Designing a minibinder against a Sandarakinorhabdus DUF1579 protein

The target, a DUF1579 domain-containing protein from Sandarakinorhabdus (possibly one domain of it): MSLAVLLAAASIPSLALPPPSPLNGLAGCWRVTGTVEGKPTTAIARGSRRLGGHYLLFELHGLNPKDPYDAAIIMAEAGPGQLTAWWMDSFGGPGSAAGKGGVVGAGFLISYDYGSAVFINRFTPQGQGWRWQIDARPTGKPATAFARYTLSPGRCGPGFSVF

The starting binder, 91 residues long: MALTDEEQEVMARKLRAAAERYRDDDDVDDFIKEVATLALRLSISLGDSQKSARDAAEEIRERAKKATTREEAERHLDELEELIEEVRRER

Folding the sequences together gives this model.
């Protein structure tokens, strides 16, 4: 085998482009509409790459002026088709959880582990945005719906931050 | 895993805060959402040794979601507060 053939063989496997990360599709500003516990809910969200582009920060600001819910969800690729995440929100430290998941079709799923329950988050591309479903699954019991959202392109406004 | 004293205090404060935030609000849906969410969080914080309390929290959650008046939602908030107190007493 000539040196040129060996070099070509070593180069050919690395010429394939990695599949695009579905997390990149969360970048930008979103109007969030849907339900939590079956009740109408609206929010504004922003996805942005942070920490040298290694993480996607997804910020969610609920629009109830008497009790705006804020969340900061950090997500990252953790290997081929694999995702890791951390959920933080205005419930405080007891509301935080680590998440793991992966690519599913053109979207992704991340499950957040609270010990005696898992919150299963599914993101599916829909139109120019996303469908976002959250189910709560207590250990040993069936999952039940917690939240159902549609993300459509929107605006964040100046100075948007949940921090 | 059982609620710690700190977690019980956090839950009680959030229940009271919800009642105060929505006292004069015409939008009872937000109050119901908060009560149902807190009931869910209580149920998932209770382990197998607290199955009776966990089932009670799940029942309160489902009834709260069906509430149509502020008075009904306030009753369910009171039920949650009593359930947290019951869990503490059973230790």
């Amino acid at each position: 085998m000539s040196l040129a053939v060996l070099l070509a063989a070593a180069s050919i496997p690395s010429l394939a482009l990695p599949p695009p990360s579905p997390l990149n599709g969360l970048a930008g500003c979103w109007r969030v509409t849907g339900t939590v516990e079956g009740k109408p809910t609206t929010a504004i969200a922003r996805g942005s790459r942070r920490l040298g582009g290694h993480y996607l920060l997804f910020e969610l600001h609920g629009l109830n002026p008497k009790d705006p819910y804020d969340a900061a969800i950090i997500m990252a690729e953790a290997g081929p088709g694999q995702l890791t995440a951390w959920w933080m929100d205005s419930f405080g430290g007891p509301g935080s959880a680590a998440g793991k998941g992966g690519v599913v079709g053109a979207g992704f799923l991340i499950s957040y582990d609270y010990g005696s329950a898992v919150f299963i988050n599914r993101f599916t591309p829909q139109g120019q945005g996303w469908r976002w479903q959250i189910d709560a699954r207590p250990t040993g019991k069936p999952a039940t719906a917690f939240a159902r959202y549609t993300l459509s392109p929107g605006r964040c406004g100046p100075g948007f931050s949940v921090f | 895993m059982a609620l710690t004293d700190e977690e019980q205090e956090v839950m009680a404060r959030k229940l009271r805060a919800a009642a105060e935030r929505y006292r004069d609000d015409d939008d009872v849906d937000d109050f119901i959402k908060e009560v149902a969410t807190l009931a869910l969080r209580l149920s998932i914080s209770l382990g197998d040794s607290q199955k009776s309390a966990r089932d009670a929290a799940e029942e309160i959650r489902e009834r709260a979601k069906k509430a149509t008046t502020r008075e009904e939602a306030e009753r369910h908030l009171d039920e949650l507060e009593e359930l947290i107190e019951e869990v503490r007493r059973e230790r």

The site spans target strands carrying F119, A136 and F146, and loops carrying F91 and the charged E37, K39, K66, D67 and K141. The binder lays its second helix across this surface, flanked by its first and third. All structures and outcomes here are computed, and none has been tested in the laboratory. Each trial is made on the best design so far, called the reference, and compared with it. Swap positions always belong to the binder.

1. What does K to R at position 33 do? Predicted affinity is higher. In helix 2, the binder's K33 lies against target V36 and K39 and hydrogen-bonds to T41. R33 keeps that packing but bonds to the backbone of target P40 instead. The broader guanidinium group may reach a backbone acceptor more easily while preserving the charge. This design becomes the reference.

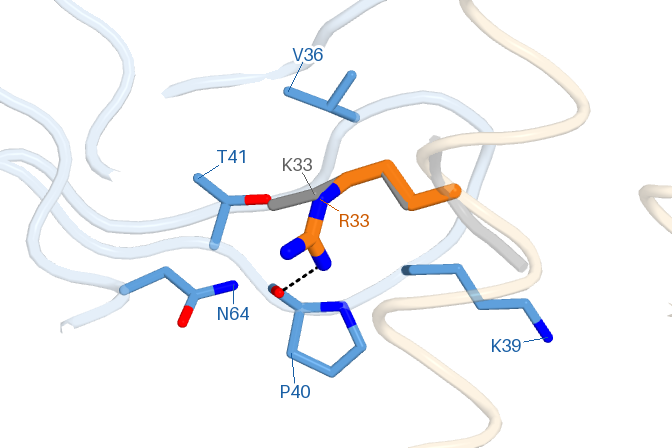
K to R at position 33 near target V36, K39, P40, T41 and N64, with the old side chain gray, the new one orange and target residues blue. In every panel, a dashed line is a polar contact in that particular model; the text counts only contacts that most of the models share.

2. How does the binder fare with E to Q at position 7 and K to L at position 65? The pair is expected to reduce affinity sharply, and the complex cannot be modelled with confidence. In the reference, E7 on helix 1 has no lasting contact, while K65 on helix 3 forms a salt bridge with target E37. Leucine cannot supply that charge, which makes it the likelier cause, although the swaps are not separated. Neither is kept.

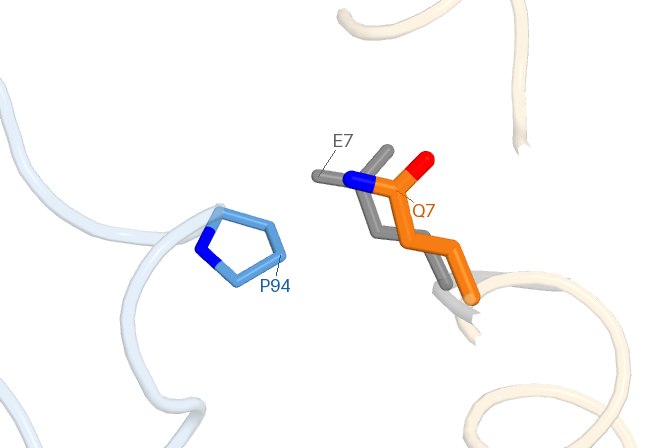
E to Q at position 7, overlaid on the earlier pose, with target P94.

3. What follows from E to I at position 7 with Y to N at position 22? Predicted affinity is much lower, with no reliable placement of the binder. Its E7 has no regular partner, but Y22, in the loop after helix 1, hydrogen-bonds to target N64 and rests on target K66. Asparagine is shorter and has no ring, so it may manage neither job. The isoleucine could also contribute, and both swaps are dropped.

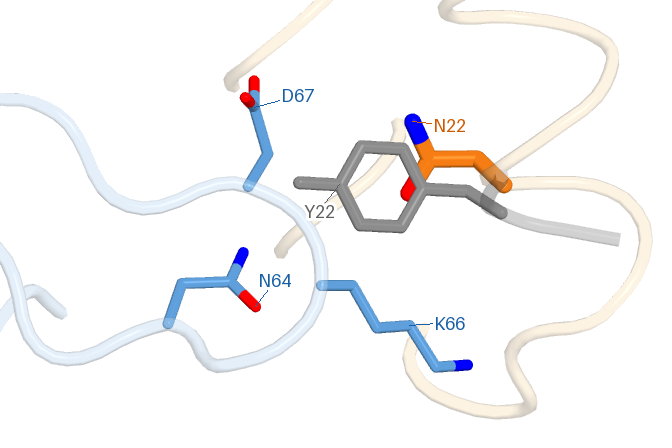
Y to N at position 22, overlaid on the earlier pose, with target N64, K66 and D67.

4. What about L to H at position 40 and R to N at position 41? These helix 2 swaps are expected to reduce affinity greatly, and the binding mode becomes uncertain. The binder's L40 sits among target F119, A136 and F146, while R41 pairs with target D89 and lies against F91. Histidine brings polar atoms to a hydrophobic patch, and asparagine lacks arginine's reach and charge. Either could explain the loss, and the reference stands.

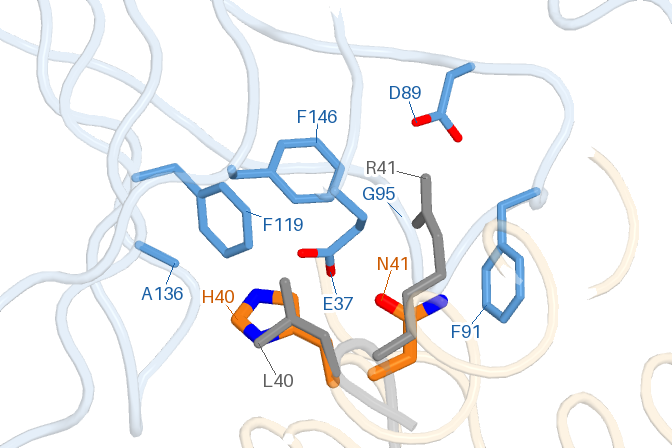
L to H at position 40 and R to N at position 41, overlaid on the earlier pose, with target residues including D89, F91, F119 and F146.

5. Where do L to F at position 38 and R to Y at position 54 lead? They give a far lower predicted affinity and no dependable model of the complex. The binder's L38, on helix 2, nestles against target F91, whereas R54 on helix 3 only grazes target S116. A rigid ring at 38 might crowd F91, but the tyrosine's share is unknown. Both are discarded.

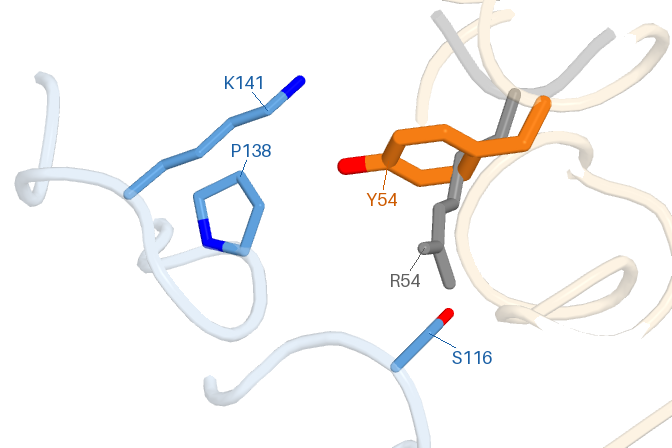
R to Y at position 54, with target S116, P138 and K141.

6. What is the effect of D to N at position 24? Predicted affinity is lower, and the binder's position is no longer well defined. D24, in the loop after helix 1, only brushes target K66, so direct contacts explain little. The negative charge may attract that lysine from a distance or help shape the binder's loop. The aspartate stays.

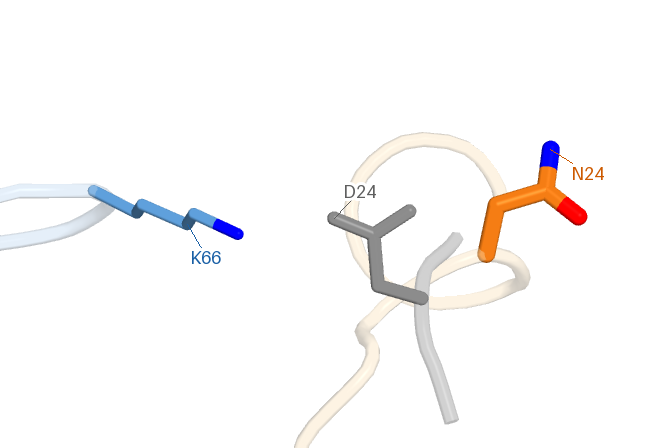
D to N at position 24, overlaid on the earlier pose, with target K66.

7. How does L to F at position 40 work with R to T at position 41? Predicted affinity is again much lower, without a trustworthy bound structure. Phenylalanine keeps position 40 hydrophobic, but may fit less well than leucine among target F119, A136 and F146. Threonine cannot make the salt bridge to target D89. As in trial 4, the two positions change together, so neither can take the blame alone. The reference is retained.

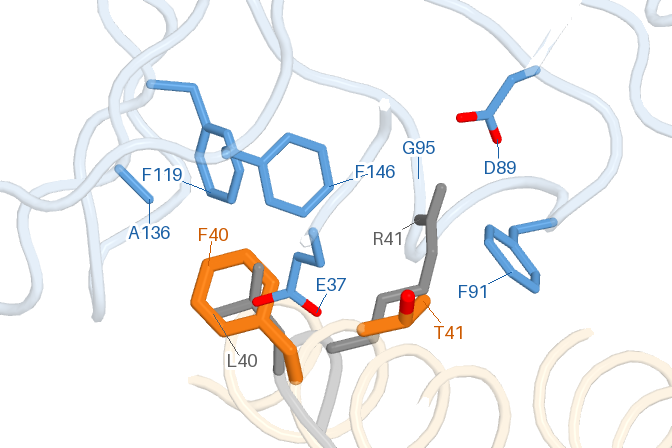
L to F at position 40 and R to T at position 41, with target residues including D89, F91, F119 and F146.

8. What comes of L to M at position 15 and E to V at position 34? Together they are expected to enhance affinity greatly. Position 15, on helix 1, has no persistent target contact with either residue. On helix 2, E34 holds a negative charge close to target D67, and V34 replaces that likely repulsion with packing. The surroundings rearrange too: binder R33 gives up the P40 backbone for a salt bridge with D67, binder D26 pairs with target K66, and binder R21 hydrogen-bonds to the K66 backbone. Binder R21 no longer rests on D67, and Y22 loses its bond to target N64. Relief of the charge clash is the most plausible explanation, though methionine may help within the binder. Both swaps enter the reference.

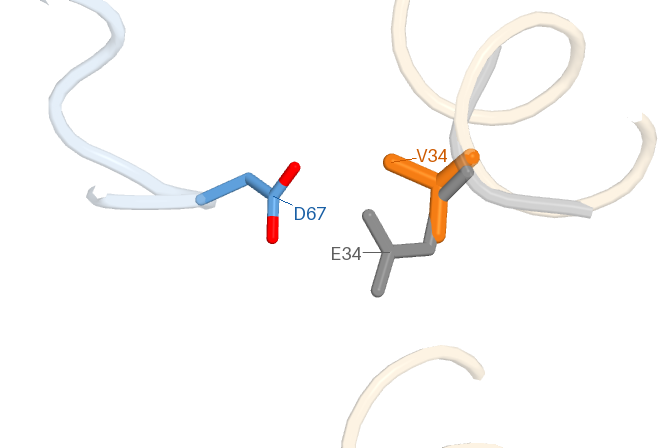
E to V at position 34, with target D67.

9. What happens with E to Q at position 7 and K to A at position 66? Predicted affinity is higher. The binder's E7 now lies against target P94, and Q7 does the same, perhaps more comfortably for being uncharged. Binder position 66, on helix 3, has no stable contact before or after. Elsewhere, binder Y22 regains its bond to target N64, and binder K65 gains a salt bridge to target E37. The contacts do not reveal which swap is responsible, but Q7 is evidently acceptable here, which points further toward the leucine in trial 2. Both are carried forward.

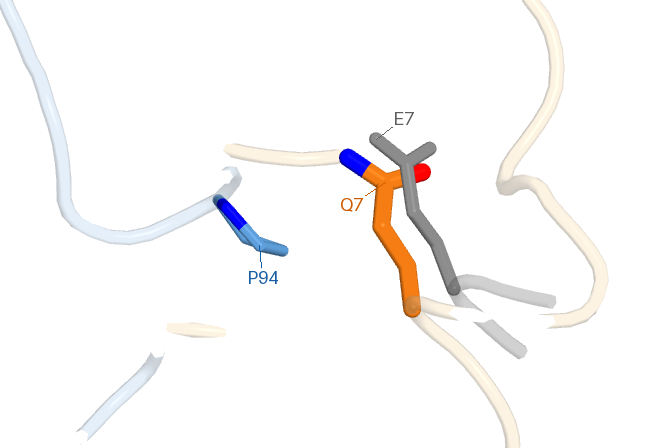
E to Q at position 7, with target P94.

10. What results from D to R at position 5 and K to L at position 65? A large reduction in affinity is expected. Position 5, on helix 1, stays out of regular contact. L65 only skims target E37, where lysine makes a salt bridge. Binder R61 also loses its hydrogen bonds to target T144 and the A145 backbone, and binder L40 leaves target A136. The lysine may therefore help seat helix 3 and its neighbor, although an effect of R5 is not excluded. The reference is unchanged.

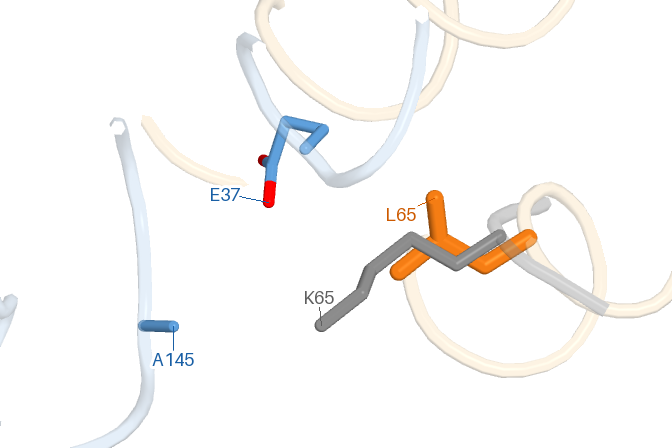
K to L at position 65, with target E37 and A145.

11. What does T to V at position 37 do? Predicted affinity is far lower. On helix 2, T37 lies against target F146, and V37 touches both F146 and F91, while binder R21 loses its backbone hydrogen bond to target K66. These changes hardly account for so large a drop. Valine has nearly the same shape, so threonine's hydroxyl probably matters in a way the contacts do not show. The threonine is kept.

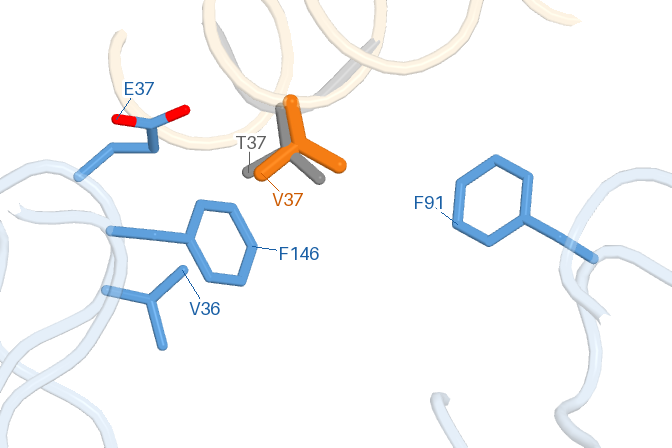
T to V at position 37, with target V36, E37, F91 and F146.

12. How does the design respond to Q to E at position 8? Predicted affinity is essentially unchanged. Neither residue at this helix 1 position engages the target consistently, so the added charge probably has little to attract or repel. The swap is not adopted.

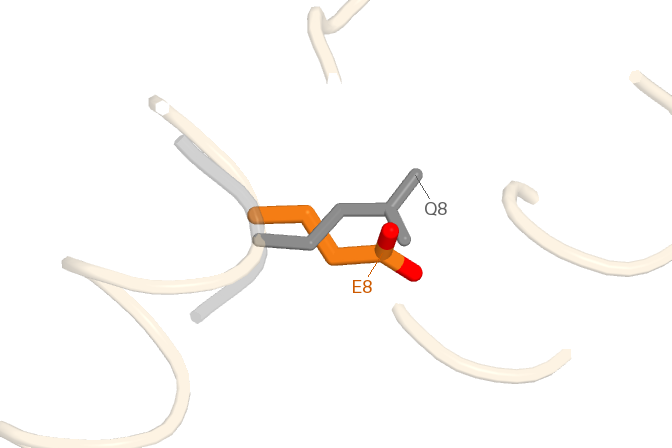
Q to E at position 8, with no target residue near enough to draw.

13. What about R to N at position 21? Affinity is expected to stay about level. Like R21, N21 in helix 1 rests on target K66 and bonds to it through the binder's backbone. It also hydrogen-bonds to that lysine's backbone, and binder E6 comes to touch target P94. A main-chain bond needs no particular side chain, which may explain the tolerance. The reference keeps arginine.

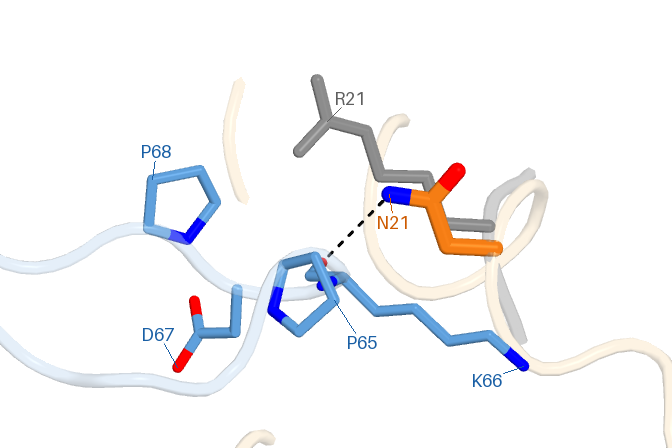
R to N at position 21, with target P65, K66, D67 and P68.

14. What follows from R to F at position 41? The swap is expected to reduce affinity. F41 keeps the contact with target F91 and reaches P94, as does binder V10, but the salt bridge to target D89 is gone. On helix 3, binder R54 and E58 also slip off target S116 and P138, respectively. Extra nonpolar contact apparently does not repay the lost charge pair, consistent with trials 4 and 7. Arginine remains.

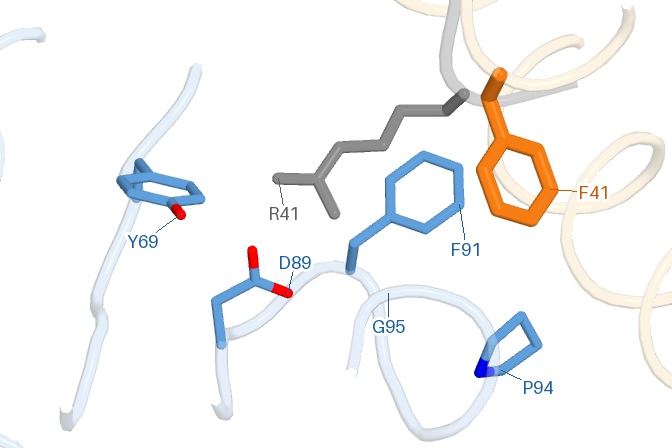
R to F at position 41, with target Y69, D89, F91, P94 and G95.

15. How does the binder fare with M to L at position 11 and R to N at position 21? There is no appreciable change in predicted affinity. On helix 1, L11 leans on target F91 just as M11 does, suggesting that either hydrophobic side chain serves. N21 preserves the backbone bond to target K66, though not the packing against it. Neither swap is taken up.

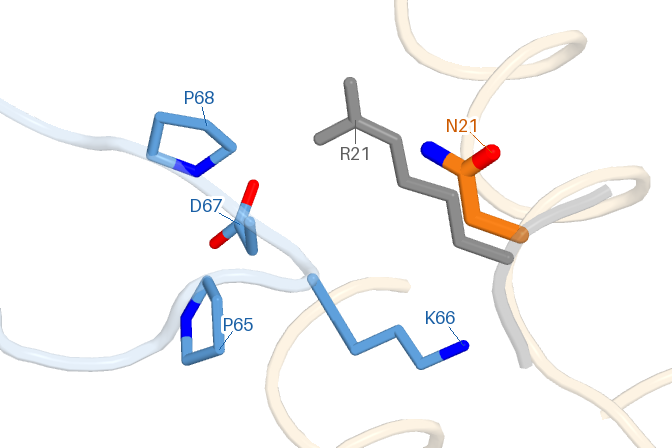
R to N at position 21, with target P65, K66, D67 and P68.

16. What comes of D to S at position 30 and R to A at position 54? Predicted affinity is lower. S30, on helix 2, still hydrogen-bonds to target N64, but A54 loses arginine's contact with target S116. Binder R21, Y22 and E58 lose interactions with target K66, N64 and P138, respectively. New links from binder D25 to target K66 and from binder R33 to the target P40 backbone seem not to compensate. Either swap could drive this shift, and both are set aside.

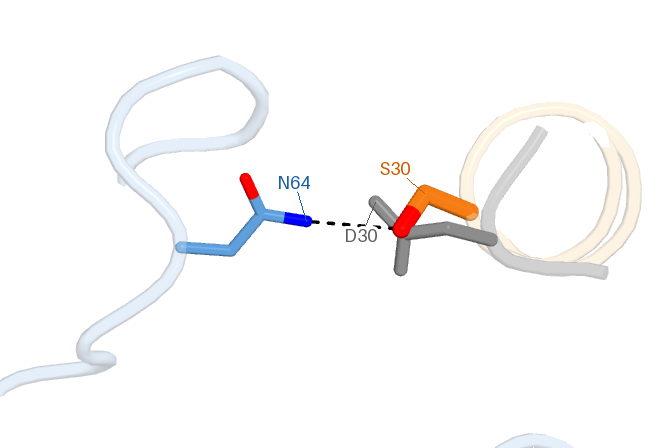
D to S at position 30, with target N64.

17. What happens when D to S at position 30 joins K to L at position 65? Affinity is expected to be greatly reduced, and no convincing arrangement of the complex emerges. In the reference, D30 bonds to target N64 and binder K65 pairs with target E37. Serine can keep its bond, as trial 16 shows, whereas L65 accompanies a large predicted loss with every partner tried. This implicates the missing lysine, though it is never swapped alone. The reference holds.

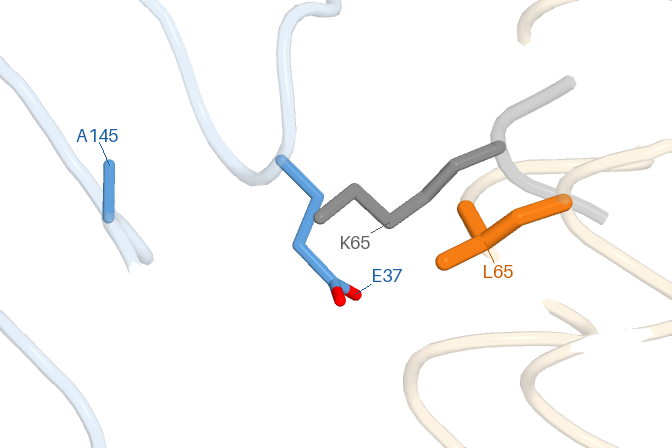
K to L at position 65, with target E37 and A145.

The best design overall comes from trial 9, with a confidently modelled interface and a predicted affinity far higher than at the start. It carries E to Q at position 7, L to M at position 15, K to R at position 33, E to V at position 34 and K to A at position 66.

Its sequence: MALTDEQQEVMARKMRAAAERYRDDDDVDDFIRVVATLALRLSISLGDSQKSARDAAEEIRERAKAATTREEAERHLDELEELIEEVRRER

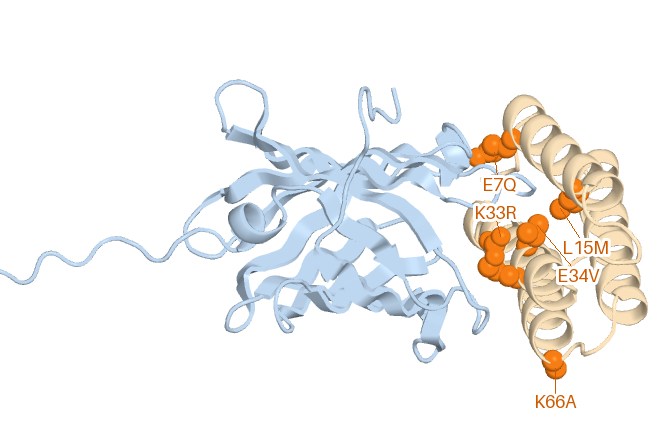
The final complex, with the target pale blue, the binder pale orange and side chains that differ from the start as orange spheres.

For this target, the predictions favor a hydrophobic center ringed by matched charges. Binder L40 and I44 cover the patch around target F119, T37 meets target F146, and V10, M11 and L38 gather on target F91. Around them, the favored binder has positive side chains at 33 for target D67, at 41 for D89, and at 61 and 65 for E37. It has acids at 24 and 26 near target K66, at 29 for K39, and at 55 and 58 for K141, while Y22 and D30 hydrogen-bond to target N64. Several of these roles rest on modelled contacts or paired swaps alone.

The predictions also favor a neutral residue such as valine at binder position 34, avoiding an acid beside target D67. They argue against trading the charges at 41 and 65 for hydrophobic groups, neutralizing D24 or replacing T37 with valine and, less certainly, against rings at 38 and 40. Binder positions 8, 11 and 21 tolerate the alternatives tried, with no predicted gain.